# Varying a minibinder against a polyamine-transporting ATPase

This site on a bacterial polyamine-transporting ATPase posed a problem of mixed chemistry. Exposed aromatic and aliphatic side chains shared the surface with an arginine-bearing helix and several acidic residues. A 68-residue, two-helix minibinder had to cover the nonpolar groups while leaving the charged ones either paired or open to water.

Target sequence: MGLAVQAIKRVNGFKLEVDWQIGNELAVLFGYSGAGKSLTLQLIAGFLQPDTGRITANGQVLFDSRMRINVPPQRRSLGYVFQDLALFPHMTVRQNIAYGATGLSRTEREQRVEEMLHIFHLEGLARKPPAEISGGQKQRVALARALIRRPQALLLDEPFSALDNPLRREMRRFLKQIHREFALPVILVTHDLLEATSLADTLLIYTAGKIAQRGSPQAIISQPRTPEVAALVASYDGQSLQNPQGDENLD

Starting binder: SEEDAQDFIDSMEEPLRIFWEDEAEEAVEDRGEPVAVAQRRAQRLFRLDLRFLKKRIRRERRRQAARQ

In silico complex, binder last:
């Protein structure tokens, strides 16, 4: 099972036209700003509707233009982490996480909140509002909120863009650990080549609203199919991609 | 469009309302707060968080349009 996305969407002269699928793997959408990466996440999440197409998660149809199916966002059972995290400022850490479990019984919600606080190392911060915790801790809260309902997939839109490099490295390691533990499809959007190559099981190169190339990071770097893909990865030869786990003294 | 953003906001309003209603109920049951006090606080916080949610959704759609 997994996530399948076939969609056409036109916005202000820009055309997104994609057709891809993934299993329970970490896939990275990579490319220049404006290439359609974040738009793809919005279509999967149901924040925007494709003009035509079909989107499925674990066999469930989320959108189908021919069948006139458009499942609203809150019923898609997806975890979504916004670029700005979107933590509710008047909720504590515990409350932000519990919001993700709205609609579950009180007993189930309380159990899952404690599990998330433990898994994400947030126990001592549970009563604090977002303004009183660090950027990395805010990201852990956003992830816990997105995962508490045990979603069918996790969608992350440039999740580390506001962090300095040491913290980005730590959070990349943590995300990989969480992906192994929850065993679900993960889609991550980034324009950072190091993030793309260190996180991806599968890399999807976006150019001008289409998929220019798909493969492992190493395959794409060694055999770019087009000049545009080659240009996107060209700077990597002189940097950490020659050691894609250069910061992999991960535990 | 703005209509699409409003439809999404409307669909997210119910989970947020339920969350704050549950919090008020727990404040009464667990801490013995007077019902009227817990409900007024929850309604106020619901309105604040709903306003925050609306701003975030509209900002995200503008950011998405700019990143295409």
């Amino acid at each position: 099972m997994g996530l399948a996305v076939q969609a056409i969407k036109r916005v202000n002269g820009f055309k997104l036209e994609v057709d891809w699928q993934i299993g329970n793997e970490l896939a990275v959408l990579f490319g220049y700003s404006g290439a359609g990466k974040s738009l793809t996440l919005q279509l999967i999440a149901g924040f925007l509707q494709p003009d035509t197409g079909r989107i499925t998660a674990n066999g469930q149809v989320l959108f189908d233009s021919r069948m006139r199916i458009n499942v609203p966002p809150q019923r898609r059972s997806l975890g979504y982490v916004f670029q700005d995290l979107a933590l509710f400022p008047h909720m504590t850490v515990r409350q932000n996480i519990a919001y993700g479990a709205t609609g579950l019984s009180r007993t189930e919600r309380e159990q899952r909140v404690e599990e998330m606080l433990h898994i994400f190392h947030l126990e001592g911060l549970a009563r604090k509002p977002p303004a009183e915790i660090s950027g990395g801790q805010k990201q852990r809260v956003a992830l816990a909120r997105a995962l508490i309902r045990r979603p069918q997939a996790l969608l992350l839109d440039e999740p580390f863009s506001a962090l300095d490099n040491p913290l980005r490295r730590e959070m990349r390691r943590f995300l990989k650990q969480i992906h192994r533990e929850f065993a679900l499809p993960v889609i991550l959007v980034t324009h950072d080549l190091l993030e793309a190559t260190s996180l991806a099981d599968t890399l999807l190169i976006y150019t001008a609203g289409k998929i220019a190339q798909r493969g492992s990071p190493q395959a794409i770097i060694s055999q770019p199919r087009t000049p545009e893909v080659a240009a996107l990865v060209a700077s990597y030869d002189g940097q950490s991609l020659q050691n894609p786990q250069g910061d992999e003294n991960l535990d | 469009s703005e209509e699409d953003a409003q439809d999404f906001i409307d669909s997210m309003e119910e989970p947020l309302r339920i969350f704050w209603e549950d919090e008020a109920e727990e404040a009464v049951e667990d801490r013995g707060e007077p019902v009227a006090v817990a409900q007024r606080r929850a309604q106020r916080l619901f309105r604040l968080d709903l306003r925050f949610l609306k701003k975030r959704i509209r900002r995200e759609r503008r950011r998405q349009a700019a990143r295409q």

All structures and binding effects described here came from computational prediction, not from laboratory measurement. Every change was made in the binder and compared with the running best.

## Round 1: p.Arg56Thr

For p.Arg56Thr, the model expected binding to rise. On binder helix 2, arginine had formed a salt bridge with target Asp84. Threonine instead rested against target Ala86, and binder Ile57 gained contact with target Phe82. The shorter side chain may have let the helix settle against these nonpolar groups. The change was kept.

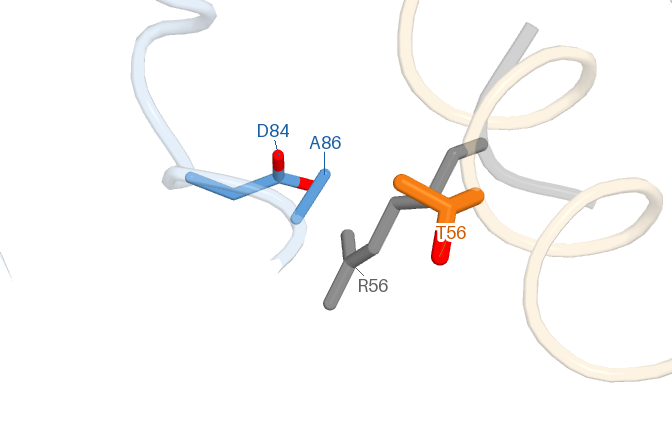
The p.Arg56Thr site, with the old side chain gray, the new one orange, and target Asp84 and Ala86 blue. Throughout, dashed lines are the polar contacts of just the one model drawn; the text counts only contacts that most of the models share.

## Round 2: p.Phe8Val/p.Asp22Thr/p.Arg61Met

In the p.Phe8Val/p.Asp22Thr/p.Arg61Met variant, predicted recognition of the target was better. On binder helix 1, Val8 retained target Phe47 but left Pro73, and Thr22 gave up a salt bridge to target Arg109. On helix 2, Met61 lost arginine's hydrogen bond to the target Phe47 backbone. These losses did not explain the gain, and no single change could be credited. All three were carried forward.

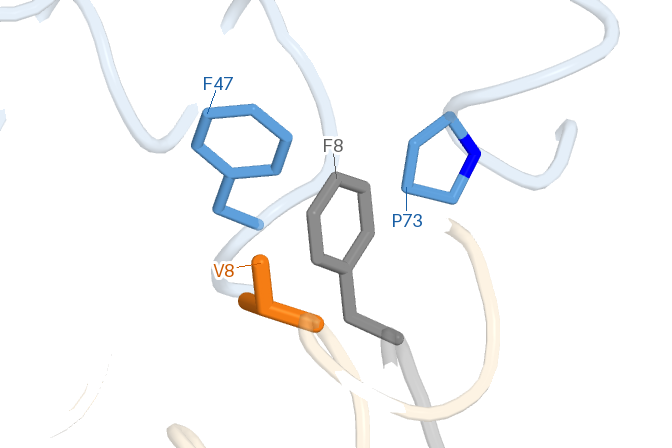
The p.Phe8Val change beside target Phe47 and Pro73.

## Round 3: p.Gln68Trp

With p.Gln68Trp, the binder was predicted to hold the target about as tightly as the running best. Its terminal glutamine had only grazed target Val11, whereas tryptophan lay against Val11, Leu39, Gln42 and Leu48. Mobility at the chain end may have offset the added packing. The change was set aside.

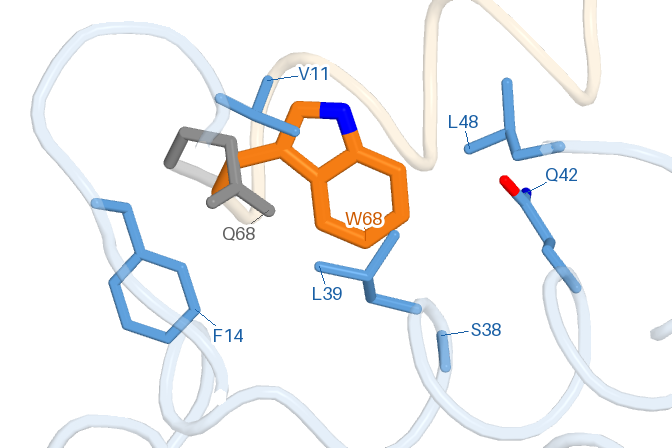
The p.Gln68Trp change among target Val11, Leu39, Gln42 and Leu48.

## Round 4: p.Ser11Ala/p.Phe52Tyr/p.Glu60Met

The p.Ser11Ala/p.Phe52Tyr/p.Glu60Met variant brought no predicted gain or loss. Binder position 11 stayed at the fringe, and Tyr52 added a hydrogen bond to the target Leu87 backbone. Binder Met60 removed a negative charge near target Asp84 and Asp157 and reached Phe47, but surrendered a hydrogen bond to the Asp84 backbone. These effects may have cancelled, and none of the changes was retained.

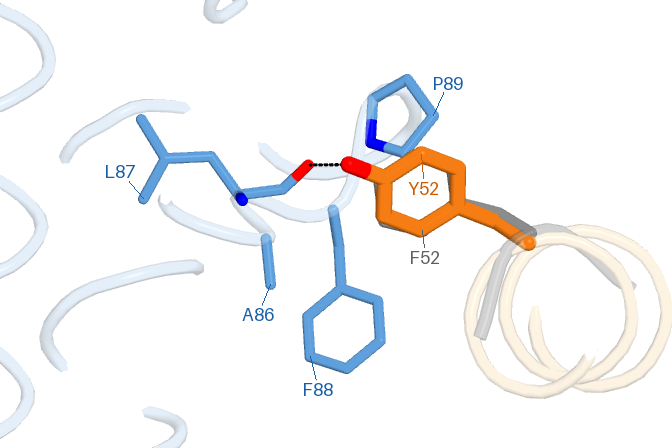
The p.Phe52Tyr change against target Ala86, Leu87, Phe88 and Pro89.

## Round 5: p.Asp4Ile

The complex bearing p.Asp4Ile was modelled as tighter than with the running best. Near the start of binder helix 1, aspartate had touched target Leu48, while isoleucine covered both Leu48 and Gln42. A branched hydrocarbon probably suited the leucine better than a carboxylate, which is costly to remove from water. Binder Glu60 and Met61 also gained contacts with target Gln83 and Phe82, respectively. This became the running best.

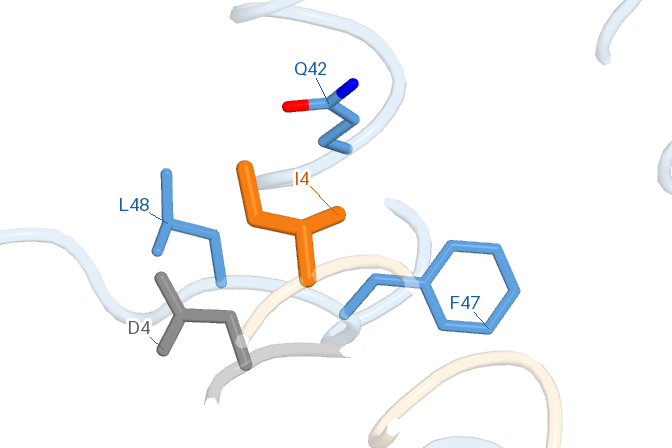
The p.Asp4Ile change near target Gln42, Phe47 and Leu48.

## Round 6: p.Phe52Tyr

For p.Phe52Tyr alone, binding was expected to hold. The binder's ring stayed against target Ala86, Phe88 and Pro89, exchanging its packing with Leu87 for a hydrogen bond to that residue's backbone. The trade appeared even, so phenylalanine remained.

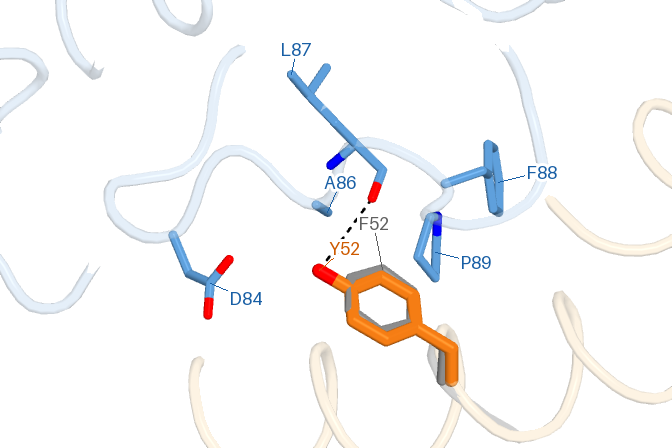
The p.Phe52Tyr change with target Ala86, Leu87, Phe88 and Pro89.

## Round 7: p.Ile4Asn/p.Met12Ile/p.Glu26His

In the p.Ile4Asn/p.Met12Ile/p.Glu26His variant, computed recognition of the target was poorer. Along binder helix 1, Asn4 lost contact with target Gln42, while Ile12 preserved the hydrogen bond from its backbone to target Tyr99. Binder His26 replaced salt bridges to target Arg106 and Arg109 with a hydrogen bond to Arg106. Renewed polarity at position 4 was a plausible cause, but was not isolated. The set was dropped.

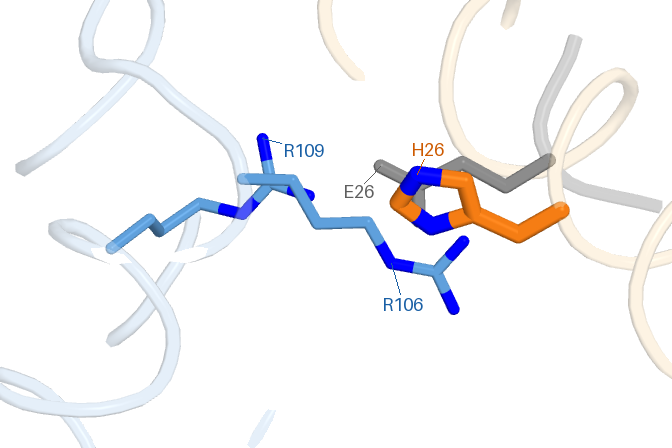
The p.Glu26His change facing target Arg106 and Arg109.

## Round 8: p.Leu16Glu

With p.Leu16Glu, the binder was predicted to hold the target far more loosely. Both side chains on helix 1 lay against target Phe88 and Tyr99, but glutamate probably paid heavily for burying a charge against those rings. Binder Phe52 also lost contact with target Phe88. New contacts between binder Asp49 and target His90 did not compensate, and leucine stayed.

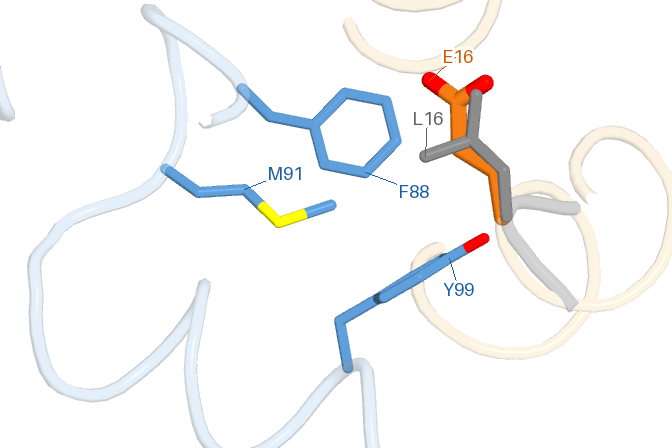
The p.Leu16Glu change among target Phe88, Met91 and Tyr99.

## Round 9: p.Arg67Lys

The p.Arg67Lys variant showed neither gain nor loss in modelled binding. At the end of binder helix 2, lysine kept the links to target Gly34 and Gln83 and the salt bridge to Glu158, but lost Ser38 and Asp157. Arginine's wider network apparently added little. The running best stood.

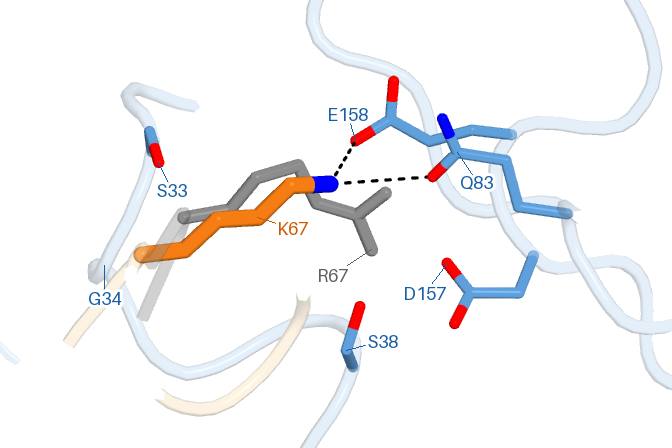
The p.Arg67Lys change near target Gly34, Ser38, Gln83, Asp157 and Glu158.

## Round 10: p.Glu26Trp

The complex bearing p.Glu26Trp was predicted to be about as tight as the running best. Tryptophan lay against target Arg106 and Arg109 in place of glutamate's salt bridges, and removed a like charge near Glu110. Binder Glu23 paired with target Arg109 instead, perhaps helping to balance the exchange. The change was not adopted.

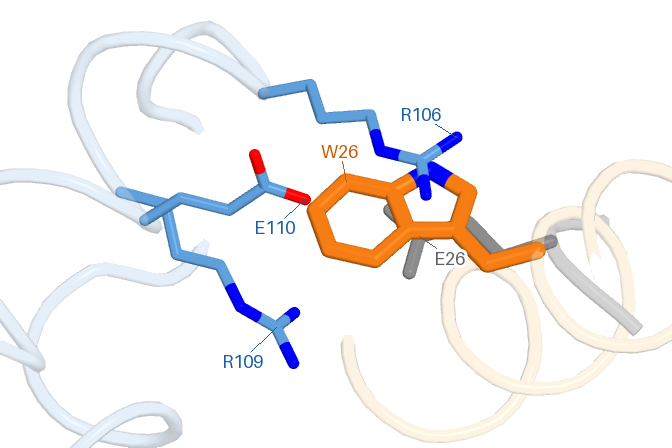
The p.Glu26Trp change beside target Arg106, Arg109 and Glu110.

## Round 11: p.Glu26His

For p.Glu26His alone, the model expected binding to stay level. Histidine formed hydrogen bonds to target Arg106 and Arg109, apparently an adequate substitute for salt bridges. The loss in round 7 therefore pointed toward binder position 4, position 12 or the combination. Glutamate was retained.

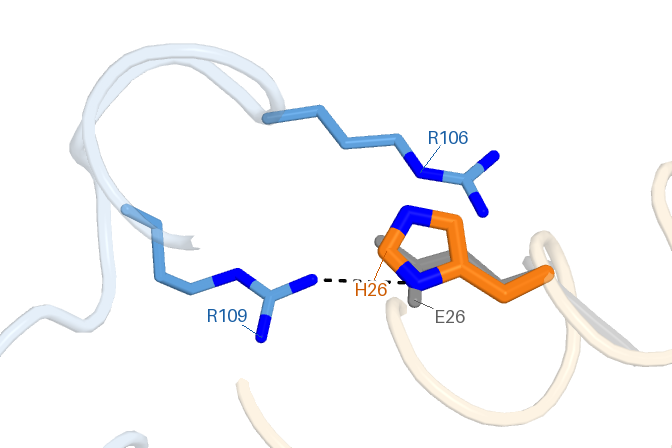
The p.Glu26His change with target Arg106 and Arg109.

## Round 12: p.Arg63Lys

In the p.Arg63Lys variant, predicted recognition was intact. In the running best, this helix 2 arginine only brushed target Gln83 and Asp84, and lysine brushed Gln83 alone. There seemed little to lose, and the change was left out.

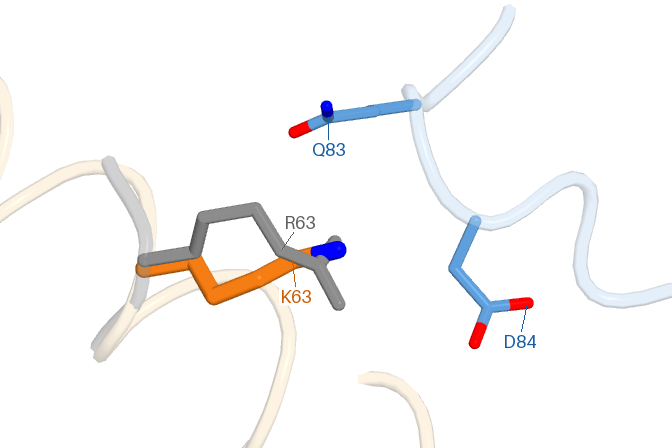
The p.Arg63Lys change near target Gln83 and Asp84.

## Round 13: p.Leu48Ala

With p.Leu48Ala, computed binding was much like that of the running best. Alanine on binder helix 2 still touched target His90, and neighbouring binder Asp49 gained packing and a backbone hydrogen bond with that histidine. This may have made up for the lost bulk. The change was not carried forward.

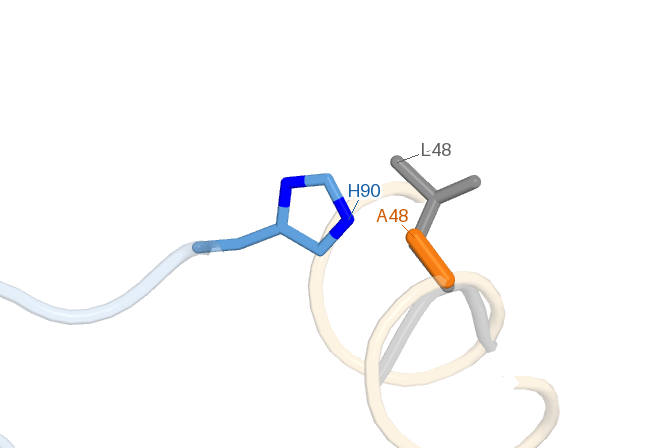
The p.Leu48Ala change beside target His90.

## Round 14: p.Ser11Ile

The p.Ser11Ile variant gave no predicted advantage or penalty. Serine on binder helix 1 had skimmed target Phe47, Pro73 and Gln74, while isoleucine settled against Pro73. This nonpolar contact was perhaps too peripheral to matter, and serine stayed.

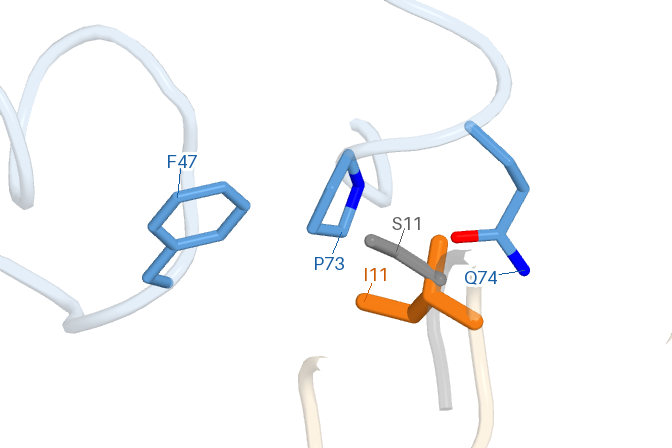
The p.Ser11Ile change near target Phe47, Pro73 and Gln74.

## Round 15: p.Arg63Ser

The complex bearing p.Arg63Ser was modelled as essentially unchanged in strength. Serine kept a glancing contact with target Gln83 and lost the one with Asp84. Binder position 63 thus appeared to need neither length nor positive charge. The running best remained.

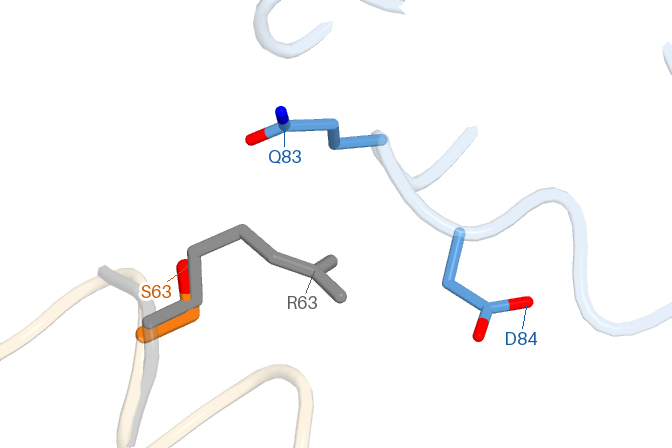
The p.Arg63Ser change beside target Gln83 and Asp84.

## Round 16: p.Trp20Phe/p.Glu26Asp/p.Asp49Glu

For p.Trp20Phe/p.Glu26Asp/p.Asp49Glu, binding was expected to hold. Binder Phe20 still covered target Met91, and binder Asp26 still paired with target Arg106 and Arg109. On helix 2, the longer Glu49 reached the backbone of target His90 and Met91 with hydrogen bonds. Each change preserved its chemical class, which may explain the tolerance. None was kept.

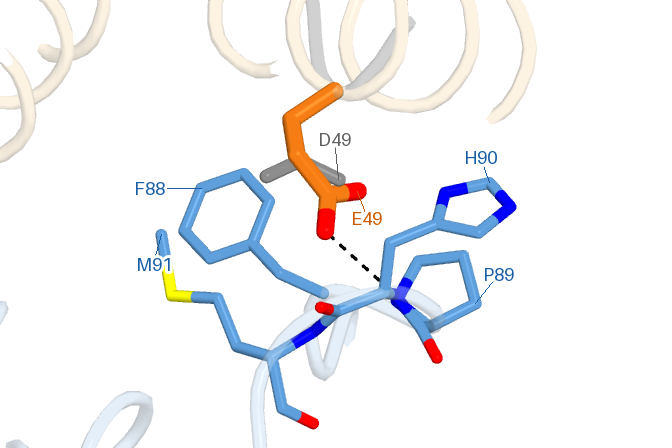
The p.Asp49Glu change along target Phe88, Pro89, His90 and Met91.

## Round 17: p.Arg67Asn

In the p.Arg67Asn variant, modelled recognition was preserved. Asparagine lost the links to target Ser38, Gln83, Asp157 and Glu158, while its backbone kept the hydrogen bond to Gly34 and added one to Ser33. Competition from water may have made the lost salt bridges worth little. Arginine stayed.

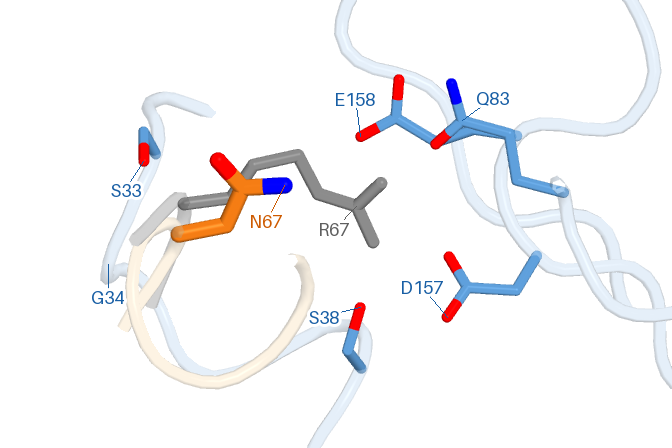
The p.Arg67Asn change near target Ser33, Gly34, Asp157 and Glu158.

## Round 18: p.Glu60Gln

With p.Glu60Gln, predicted binding roughly matched the running best. The neutral amide on binder helix 2 removed a like charge near target Asp157 and kept the hydrogen bond to the Asp84 backbone. It lost contact with target Phe82 and the bond to the Gln83 backbone, possibly offsetting that relief. The change was set aside.

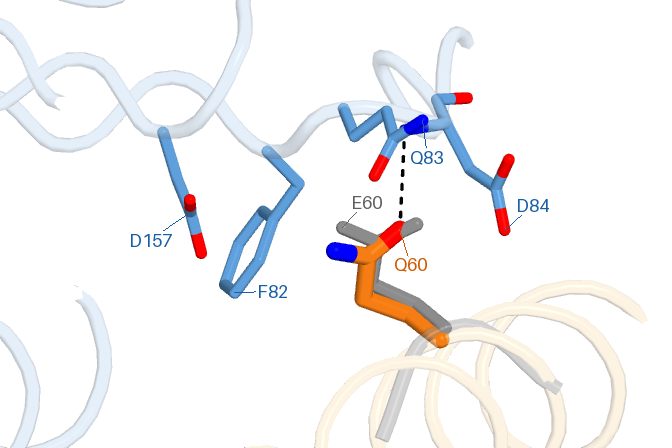
The p.Glu60Gln change among target Phe82, Gln83, Asp84 and Asp157.

## The overall best design

The best design was that of round 5, carrying p.Asp4Ile/p.Phe8Val/p.Asp22Thr/p.Arg56Thr/p.Arg61Met. It was predicted to bind far better than the start, and its interface was modelled with confidence.

Final binder: SEEIAQDVIDSMEEPLRIFWETEAEEAVEDRGEPVAVAQRRAQRLFRLDLRFLKKTIRREMRRQAARQ

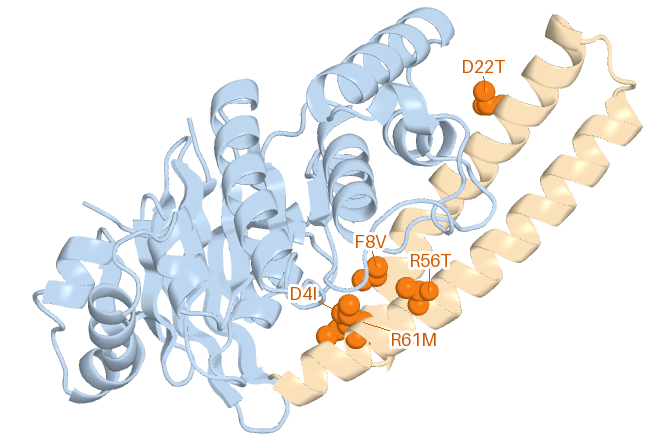
The whole final complex, with the target pale blue, the binder pale orange, and side chains that differ from the start as orange spheres.

## What this target wants from a binder

The predictions favored a nonpolar centre, with binder Leu16 against target Phe88 and Tyr99. Around it, binder Phe19 covered target Met91, Ala98 and Tyr99, while aromatic rings at binder positions 20 and 52 met target Met91 and the Ala86 to Pro89 loop. They also favored hydrophobic isoleucine at binder position 4, facing target Gln42 and Leu48, and compact threonine at position 56, beside target Ala86. Binder Val8, Thr22 and Met61 were supported only as a group.

The polar margins were more permissive. Binder position 26 accepted acidic or aromatic partners for the target's arginines, and positions 63 and 67 needed no positive charge. Extra hydrophobic bulk at positions 11 and 68 brought no predicted benefit. The predictions argued most strongly against a carboxylate at binder position 16, and also against aspartate at position 4 and arginine at position 56.